Mutating an antibody Fv against an Acidobacteriota DUF465 protein

The starting design was an antibody Fv placed against the mostly helical surface of a DUF465 domain-containing protein from an Acidobacteriota bacterium. All structures and effects on binding described here came from computational prediction, not from experiment.

Target sequence: MAMSVLIGETEAREQLMASNEEFRRLAAEHQVYAEQLEKLTHRSHLSEEEKLQEITLKKKKLMLKDQMYSIVQRHRRQAEVQSR

Starting design: VH: QVQLVQSGAEVKKPGSSVKVSCKASGGSSSSYAIGWVRQAPGQGLEWVGSVEPFIDETNYARKFQGRVTITADKSSNIAYMELTSLRFEDTAVYYCARIHEYYSSSKPGGTSLAMDVWGQGTTVTVSS VL: QSALTQPPSASGSPGQSVTISCTGTYNDVLSGYSVSWYQQHAGKVPKLMIFEVSKRPSGVPDRFSGSKSGNTASLTVSGLQAEDEADYYCSSQAWYLPTAVFGGGTKLTVL

Co-folded model of the target and the binder:
Amino acid sequence: MAMSVLIGETEAREQLMASNEEFRRLAAEHQVYAEQLEKLTHRSHLSEEEKLQEITLKKKKLMLKDQMYSIVQRHRRQAEVQSR
Amino acid sequence: QVQLVQSGAEVKKPGSSVKVSCKASGGSSSSYAIGWVRQAPGQGLEWVGSVEPFIDETNYARKFQGRVTITADKSSNIAYMELTSLRFEDTAVYYCARIHEYYSSSKPGGTSLAMDVWGQGTTVTVSS
Amino acid sequence: QSALTQPPSASGSPGQSVTISCTGTYNDVLSGYSVSWYQQHAGKVPKLMIFEVSKRPSGVPDRFSGSKSGNTASLTVSGLQAEDEADYYCSSQAWYLPTAVFGGGTKLTVL
């Protein structure tokens, strides 16, 4: 049987926030971009410069999320091995 | 106020393909993703996939991987969903919807997505 | 085969409160994820009622409320009105990818 029980992604993210400085830095930077995006999405009209800024922020936020996801999945696999 | 208008009903034979369009008009100039959801007669809602045109990102539900292609034309604000190798069970109403991203500080790296504006639906009937 | 389980039906009398549950089929399906709720009247398109577990879009009455505890989300409709008779779908999405799953739906009948 190929079924193994991994800790959930939420539990993994909570453990990493407590224990991993790189993960905390990525999360903080992601939050900064998210807050900037929130301000832009509340405007009814965006200038050409603001539209470019919105796209750029979305790409940067996605890149940070990709890095965080990779860390989460590695952590989940490591937690499974240690719990054996 | 964003409105989504979809192409008209289609009747298709098994093994053929269908391409449904979804034109966004009105509302904010802010970018957003378009999702596709289908509903077979008498059944519930089923996720198909999405596109976010301005960052060139697409995502497909595992069930449709290999049969669906979702694209967008940024200049015309039209998104498309093409489903190939049609089967009788693909008979459904196909909806497009604007995916709005809600930003949250309570979850690290987290965002919340919801479909806040829906198109009128396109009925696709697969019949021999 | 949905990852989200809803009761197939619910009912209440006008003025009462009704709660519709949405439970993840697997451990931890909802505990770390955002939840939204959609209303669909017969023959109509779905409408977003609740996002981010408990928030309401502009124009949705405050008698619609949402909550989540562990792996179960709930939609509560208070002060039930005849117009609330509809199908209700919960939906969740992964924190990483913009993929959604839907529950099977709950038909709410107002008696």

Residues are numbered sequentially along each chain, and binder residues are marked heavy or light. CDR-H1 and CDR-H2 lay along the target helix from E54 to L62, where heavy E52 formed a salt bridge with target K58. In CDR-H3, heavy E101 paired with target K61, and heavy Y103 rested between that lysine and target A34, L37 and E38. In CDR-L3, light W95 and Y96 covered the region around target K65 and Y69, while light D28 of CDR-L1 reached target G8 and E9. This design was the first lead.

1. The first variant carried heavy T111->K in CDR-H3, where the threonine had grazed target H30, K61 and K65. The mutation was predicted to diminish binding sharply, and the Fv could no longer be placed reliably. A positive charge beside these target lysines was probably repelled. The starting design remained the lead.

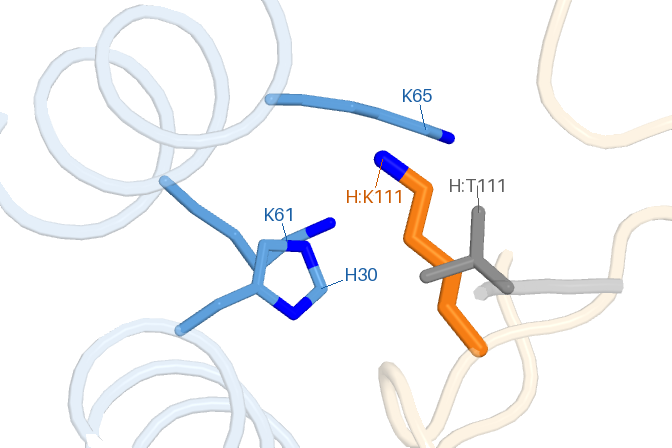
Heavy T111->K, laid onto the earlier pose, is shown with the old side chain in gray, the new one in orange and target H30, K61 and K65 in blue. In every panel, a dashed line is a polar contact in that particular model; some don't hold up in repeat predictions, and the text doesn't count them.

2. Heavy G110->L added a side chain where glycine had only brushed target H30. The modelled interaction was essentially unchanged. The leucine leaned against target R13, but heavy P108 left target M17 and light W95 let go of target K65, so gains and losses may have cancelled. The variant was set aside.

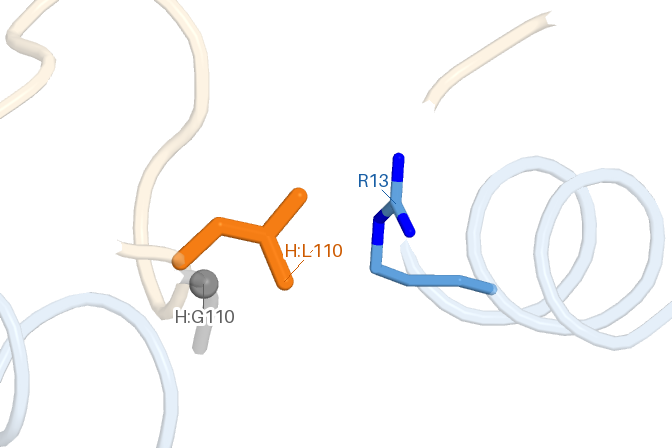
Heavy G110->L is shown with target R13.

3. Heavy I55->D altered a CDR-H2 residue that had rested against target K59. The modelled interaction got much weaker, with no dependable pose, and the mutation was dropped. Although an acid might seem a natural partner for lysine, the isoleucine probably relied on the hydrocarbon part of that side chain, which a short, charged aspartate covers poorly.

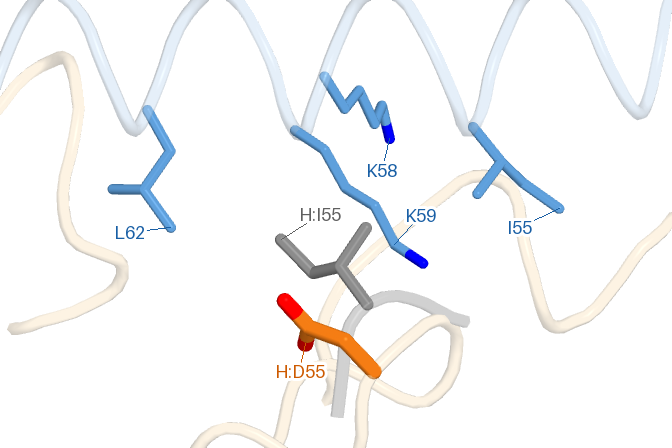
Heavy I55->D is laid onto the earlier pose beside target I55, K58, K59 and L62.

4. Heavy Y103->F removed the hydroxyl from the ring lying against target A34, L37, E38 and K61. This was predicted to diminish binding and was not kept. The placement of the Fv became uncertain, and since the tyrosine had shown no hydrogen bond to the target, its contacts did not explain the loss.

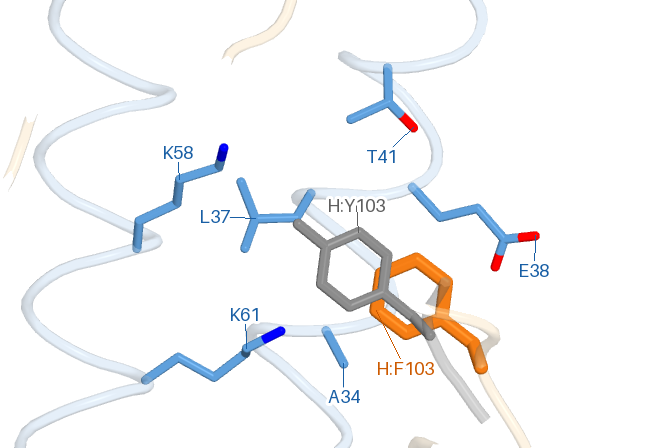
Heavy Y103->F is shown among target A34, L37, E38, T41, K58 and K61.

5. Heavy G110->L was combined with heavy T111->D, at positions that had lightly touched target H30 and, for the threonine, K61 and K65. The pair was predicted to boost binding and became the current lead. The aspartate hydrogen-bonded to target H30 and formed salt bridges with K61 and K65, while the leucine met target R13. Because the leucine alone had been neutral, the aspartate was the likely source of the gain, supplying the charge opposite to that tried in variant 1.

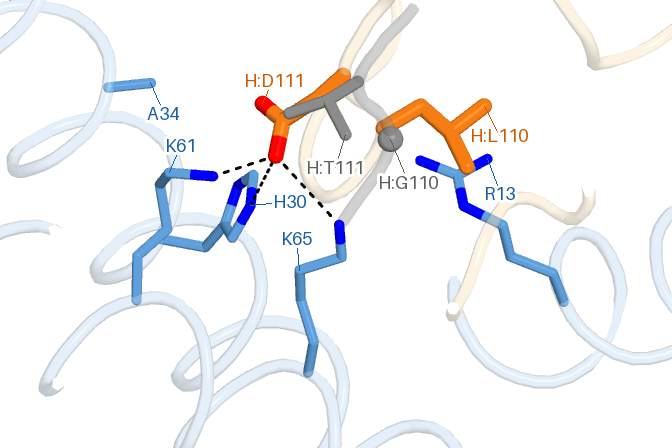
Heavy T111->D and G110->L are shown with target R13, H30, A34, K61 and K65.

6. In CDR-H1, heavy S31->F replaced a serine that had hydrogen-bonded to target E54 and K58 through its backbone, and to K58 through its hydroxyl. The modelled interaction got weaker, so the lead stood. The phenylalanine only skimmed target K58, and heavy Y103 lost touch with target K61. The bulky ring probably disturbed a close polar fit.

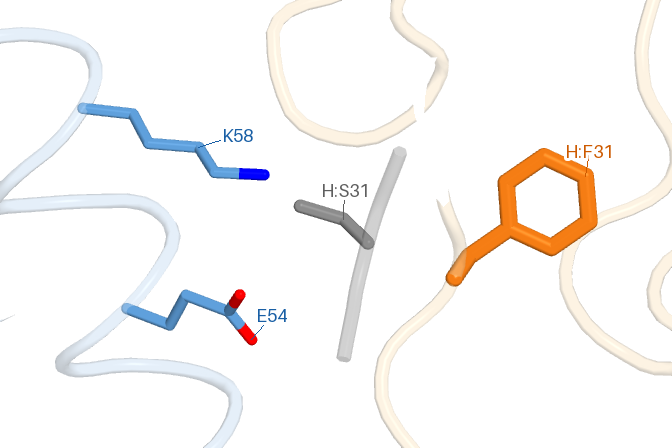
Heavy S31->F is shown beside target E54 and K58.

7. Heavy S31->F was next paired with heavy S30->T, where the serine had been in faint contact with target L46 and E54. Predicted binding again diminished, and neither mutation was retained. The threonine settled against target E54 and the ring against target E54, I55 and K58, but the hydrogen bonds of heavy S31 were still missing. Added packing apparently could not replace them.

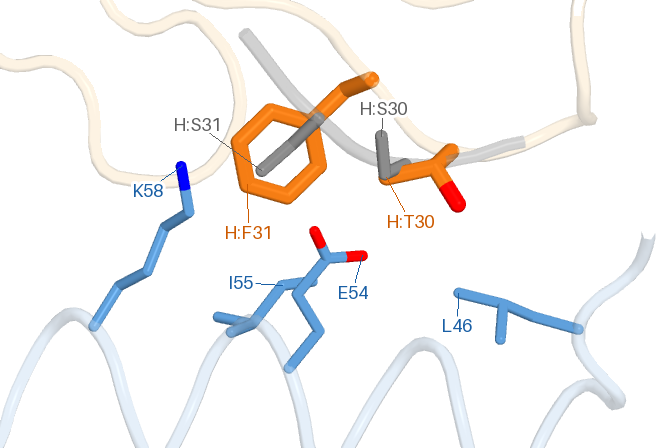
Heavy S31->F and S30->T are shown with target L46, E54, I55 and K58.

8. Heavy L113->Y changed a CDR-H3 residue with no consistent target contact. The modelled interaction got stronger, making this variant the current lead. The tyrosine hydrogen-bonded to target K65, against which heavy D111 now also nestled, and heavy P108 reached target Q31, although heavy Y103 drew away from target A34 and K61. The longer, polar-tipped side chain plausibly helped by reaching a lysine that leucine could not engage.

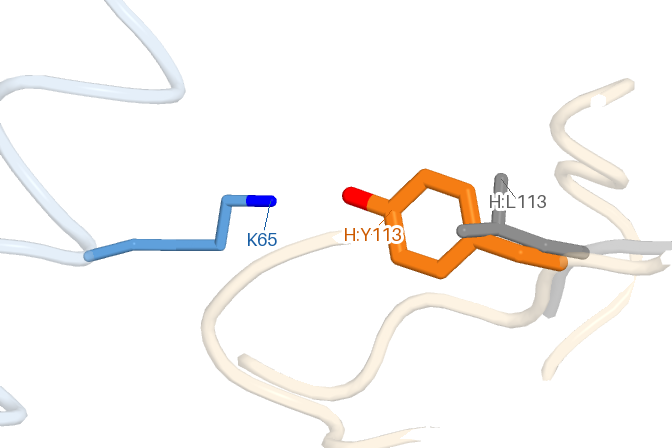
Heavy L113->Y is shown with target K65.

9. Heavy Y32->E and heavy E101->L replaced, respectively, a tyrosine that grazed target K58 and the glutamate paired with target K61. Together they were predicted to diminish binding and were discarded. The new glutamate merely brushed target T41, and the leucine found no lasting partner. Loss of the salt bridge was a plausible cause, though neither mutation was tested alone.

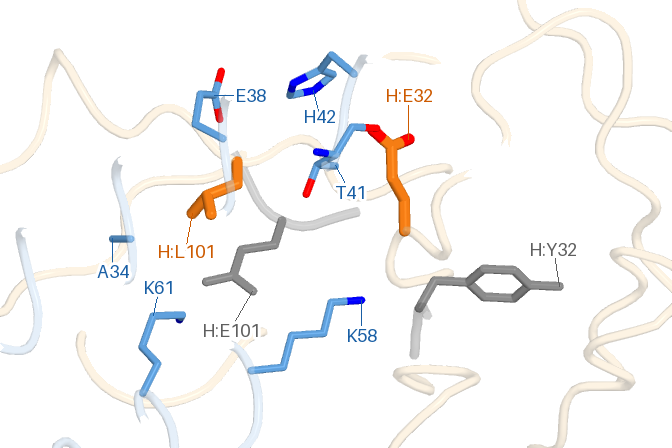
Heavy E101->L and Y32->E are shown with target A34, E38, T41, H42, K58 and K61.

10. Heavy G109->E replaced a glycine whose backbone had hydrogen-bonded to target H30. Predicted binding held level, and the lead was unchanged. The glutamate formed a salt bridge with target R13 and lay against M17 and M68, while the backbone of heavy P108 switched its hydrogen bond from target R13 to H30. The loop seemed to have traded contacts without a net gain.

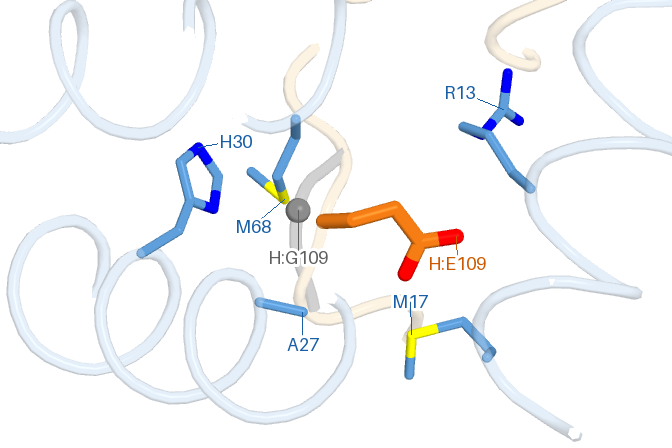
Heavy G109->E is shown with target R13, M17, A27, H30 and M68.

11. This variant combined heavy Y103->D, heavy D111->L and light G32->Y. The tyrosine had rested on target L37 and E38, the aspartate had engaged target H30, K61 and K65, and the glycine had skimmed target T10. The modelled interaction got far weaker, no reliable pose emerged, and the variant was rejected. Removing the lysines' acidic partner and putting an acid near target E38 could each have contributed, but the effects were inseparable.

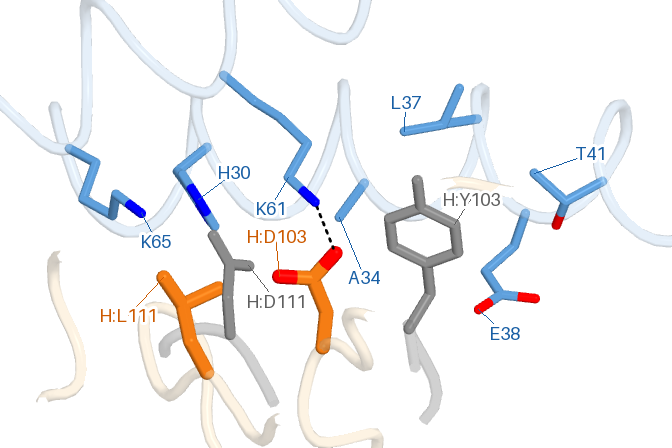
Heavy Y103->D and D111->L are shown with target H30, A34, L37, E38, T41, K61 and K65.

12. Heavy S31->Q, heavy I55->W and light Y96->D were introduced together. The serine's backbone had bonded to target E54 and K58, the isoleucine had lain against target K59, and the tyrosine had both packed and hydrogen-bonded around target K65, D66 and Y69. The set was predicted to diminish binding severely, left the pose unresolved and was dropped. Crowding in the heavy loops or repulsion from target D66 may have been responsible.

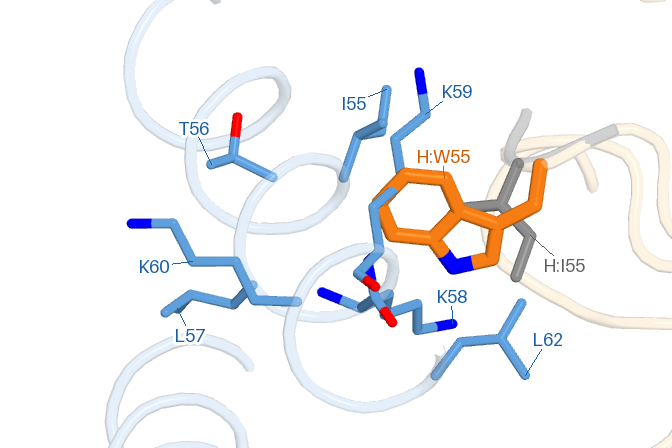
Heavy I55->W is laid onto the earlier pose beside target I55 through K60 and L62.

13. Heavy G109->E was joined by light Q93->F and light Y96->F. The glycine had bonded to target H30, the glutamine had no regular partner, and the tyrosine had engaged target K65, D66 and Y69. The modelled interaction stayed about the same, as did the lead. The glutamate paired with target R13 and touched F23, light F93 stayed clear of the target, and light F96 kept only target Y69. The hydrogen bond to target D66 was thus either dispensable or compensated.

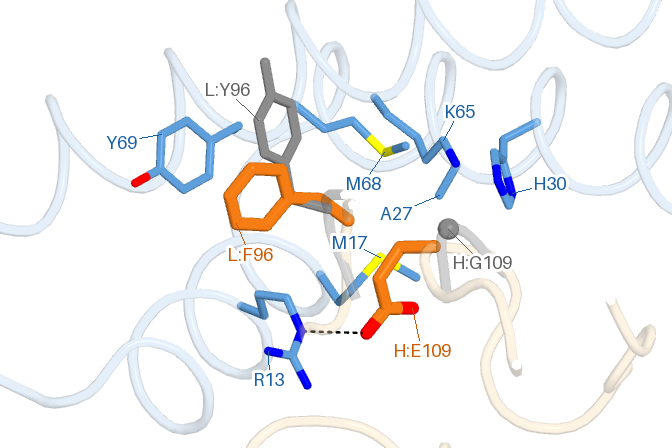
Heavy G109->E and light Y96->F are shown with target R13, M17, A27, H30, K65, M68 and Y69.

14. Heavy Y32->I, at the tyrosine grazing target K58, accompanied heavy G109->E and light Y96->F, whose original residues had contacted target H30 and the K65 to Y69 region, respectively. Predicted binding was again unaltered, and nothing was carried forward. The isoleucine made no steady contact, the glutamate bridged to target R13, and light F96 retained target Y69. Heavy K107 also came close to target R13, a like-charge approach that may have offset any benefit.

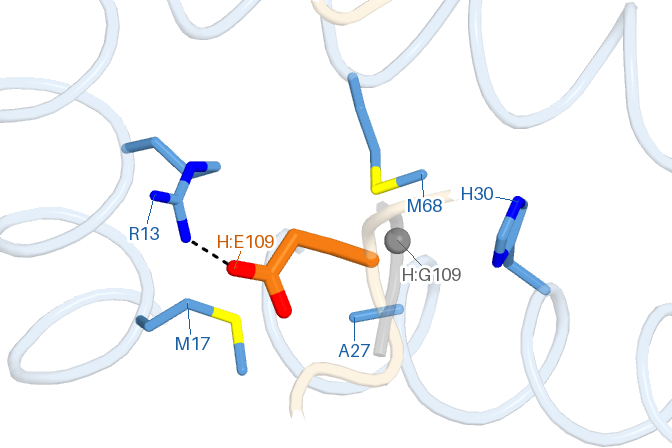
Heavy G109->E is shown among target R13, M17, A27, H30 and M68.

15. Heavy S29->T and light D28->R were combined with light Y96->F. The serine had touched target K51, the aspartate had hydrogen-bonded to the backbone of target E9, T10 and E11, and the tyrosine had engaged target K65, D66 and Y69. The modelled interaction got much weaker, and the lead stood. The arginine lost hold of the target, the threonine only grazed target K51, and light F96 remained against target K65 and Y69. Light D28->R was the likeliest cause, though not isolated, since arginine cannot accept backbone hydrogen bonds as aspartate does.

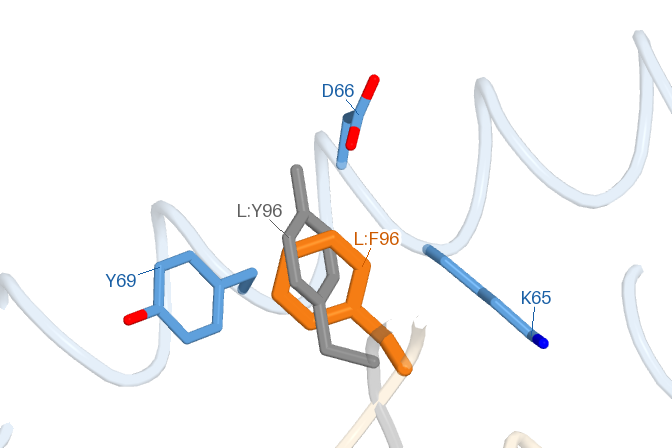
Light Y96->F is shown with target K65, D66 and Y69.

16. Heavy I55->T, at the residue against target K59, was paired with light Y96->F, at the tyrosine bonded to target D66. The combination was predicted to diminish binding and was not adopted. The threonine still met target K59, but the bond to target D66 disappeared, as did that between light W95 and target E9. Since light F96 had featured in neutral variants, suspicion fell tentatively on the smaller, more polar threonine.

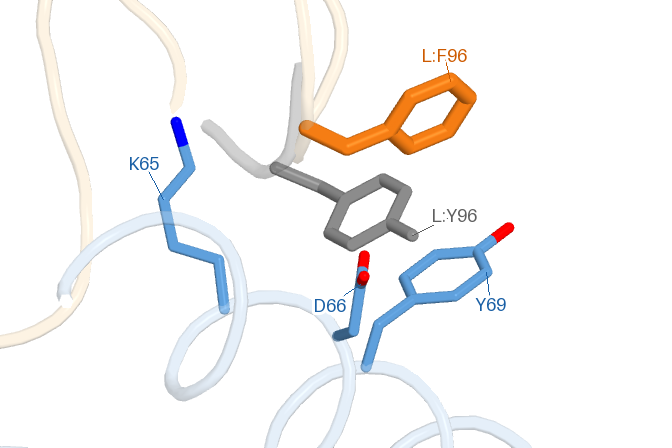
Light Y96->F is shown beside target K65, D66 and Y69.

17. Heavy Y103->F was tried on the current lead, in which the tyrosine contacted target L37 and E38. The modelled interaction was about as strong as before, and the tyrosine was kept. The phenylalanine preserved those contacts and added target A34, while heavy P108 left target Q31. Set beside variant 4, this suggested that the hydroxyl mattered less once CDR-H3 had further anchors.

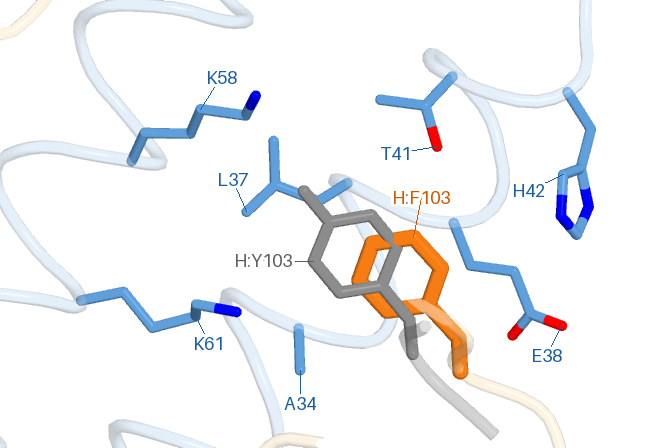
Heavy Y103->F is shown with target A34, L37, E38, T41, H42, K58 and K61.

18. Heavy Y32->I, heavy G109->E and light Q93->F were brought together. The tyrosine had grazed target K58, the glycine had bonded to target H30, and the glutamine had no regular contact. This variant was predicted to boost binding and became the lead. The glutamate formed a salt bridge with target R13 and lay against F23 and M68, and heavy S29 and S30 gained hydrogen bonds to target E54. Neither heavy I32 nor light F93 held a steady contact, so they may have acted through loop shape. With the glutamate neutral on its own, the gain could be assigned only to the combination.

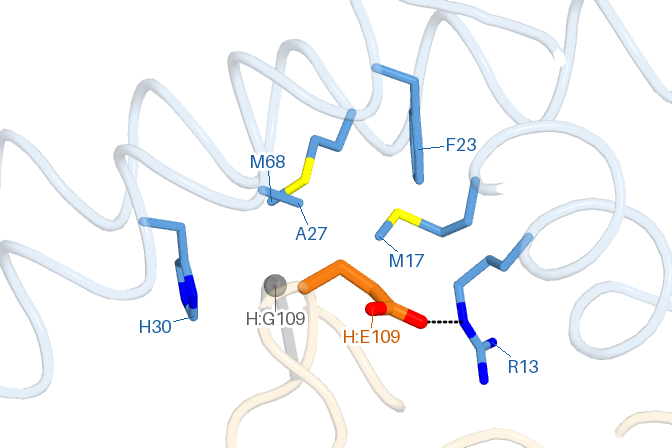
Heavy G109->E is shown with target R13, M17, F23, A27, H30 and M68.

Variant 18 was the best design overall, with a confidently modelled interface and far stronger predicted binding than the start. It carried heavy Y32->I, G109->E, G110->L, T111->D and L113->Y, together with light Q93->F.

Final design: VH: QVQLVQSGAEVKKPGSSVKVSCKASGGSSSSIAIGWVRQAPGQGLEWVGSVEPFIDETNYARKFQGRVTITADKSSNIAYMELTSLRFEDTAVYYCARIHEYYSSSKPELDSYAMDVWGQGTTVTVSS VL: QSALTQPPSASGSPGQSVTISCTGTYNDVLSGYSVSWYQQHAGKVPKLMIFEVSKRPSGVPDRFSGSKSGNTASLTVSGLQAEDEADYYCSSFAWYLPTAVFGGGTKLTVL

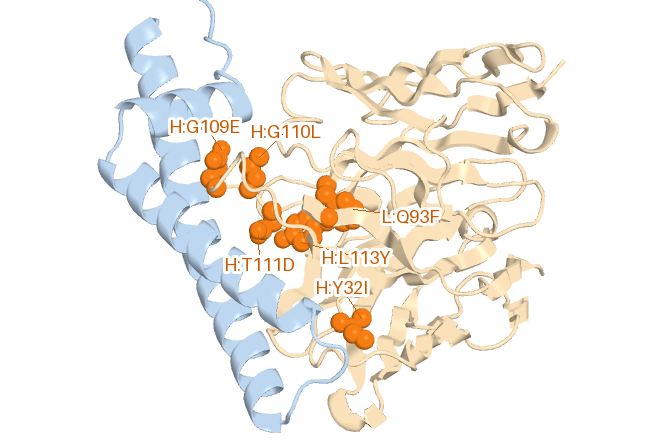
The final complex is shown with the target in pale blue, the binder in pale orange and the side chains that differ from the start as orange spheres.

The predictions favored a binder that met the target's basic residues with acids: heavy D111 between target K61 and K65, heavy E101 at K61 and heavy E52 at K58, supported by the hydroxyl of heavy Y113 at K65. Heavy E109 at target R13 belonged to this pattern, but was favored only alongside heavy I32 and light F93. Elsewhere, the modelled interface rested on small polar residues at heavy 29 to 31 near target E54 and K58, isoleucine at heavy 55 against target K59, and an aromatic ring at heavy 103 over target L37 and E38. Light W95 and Y96 supplied rings around target Y69, and light D28 held the backbone near target E9.

The predictions argued against a positive charge at heavy 111, a bulky ring at heavy 31 and an acid at heavy 55, despite the neighboring lysines. Less directly, they also disfavored giving up the acids at heavy 101 and light 28.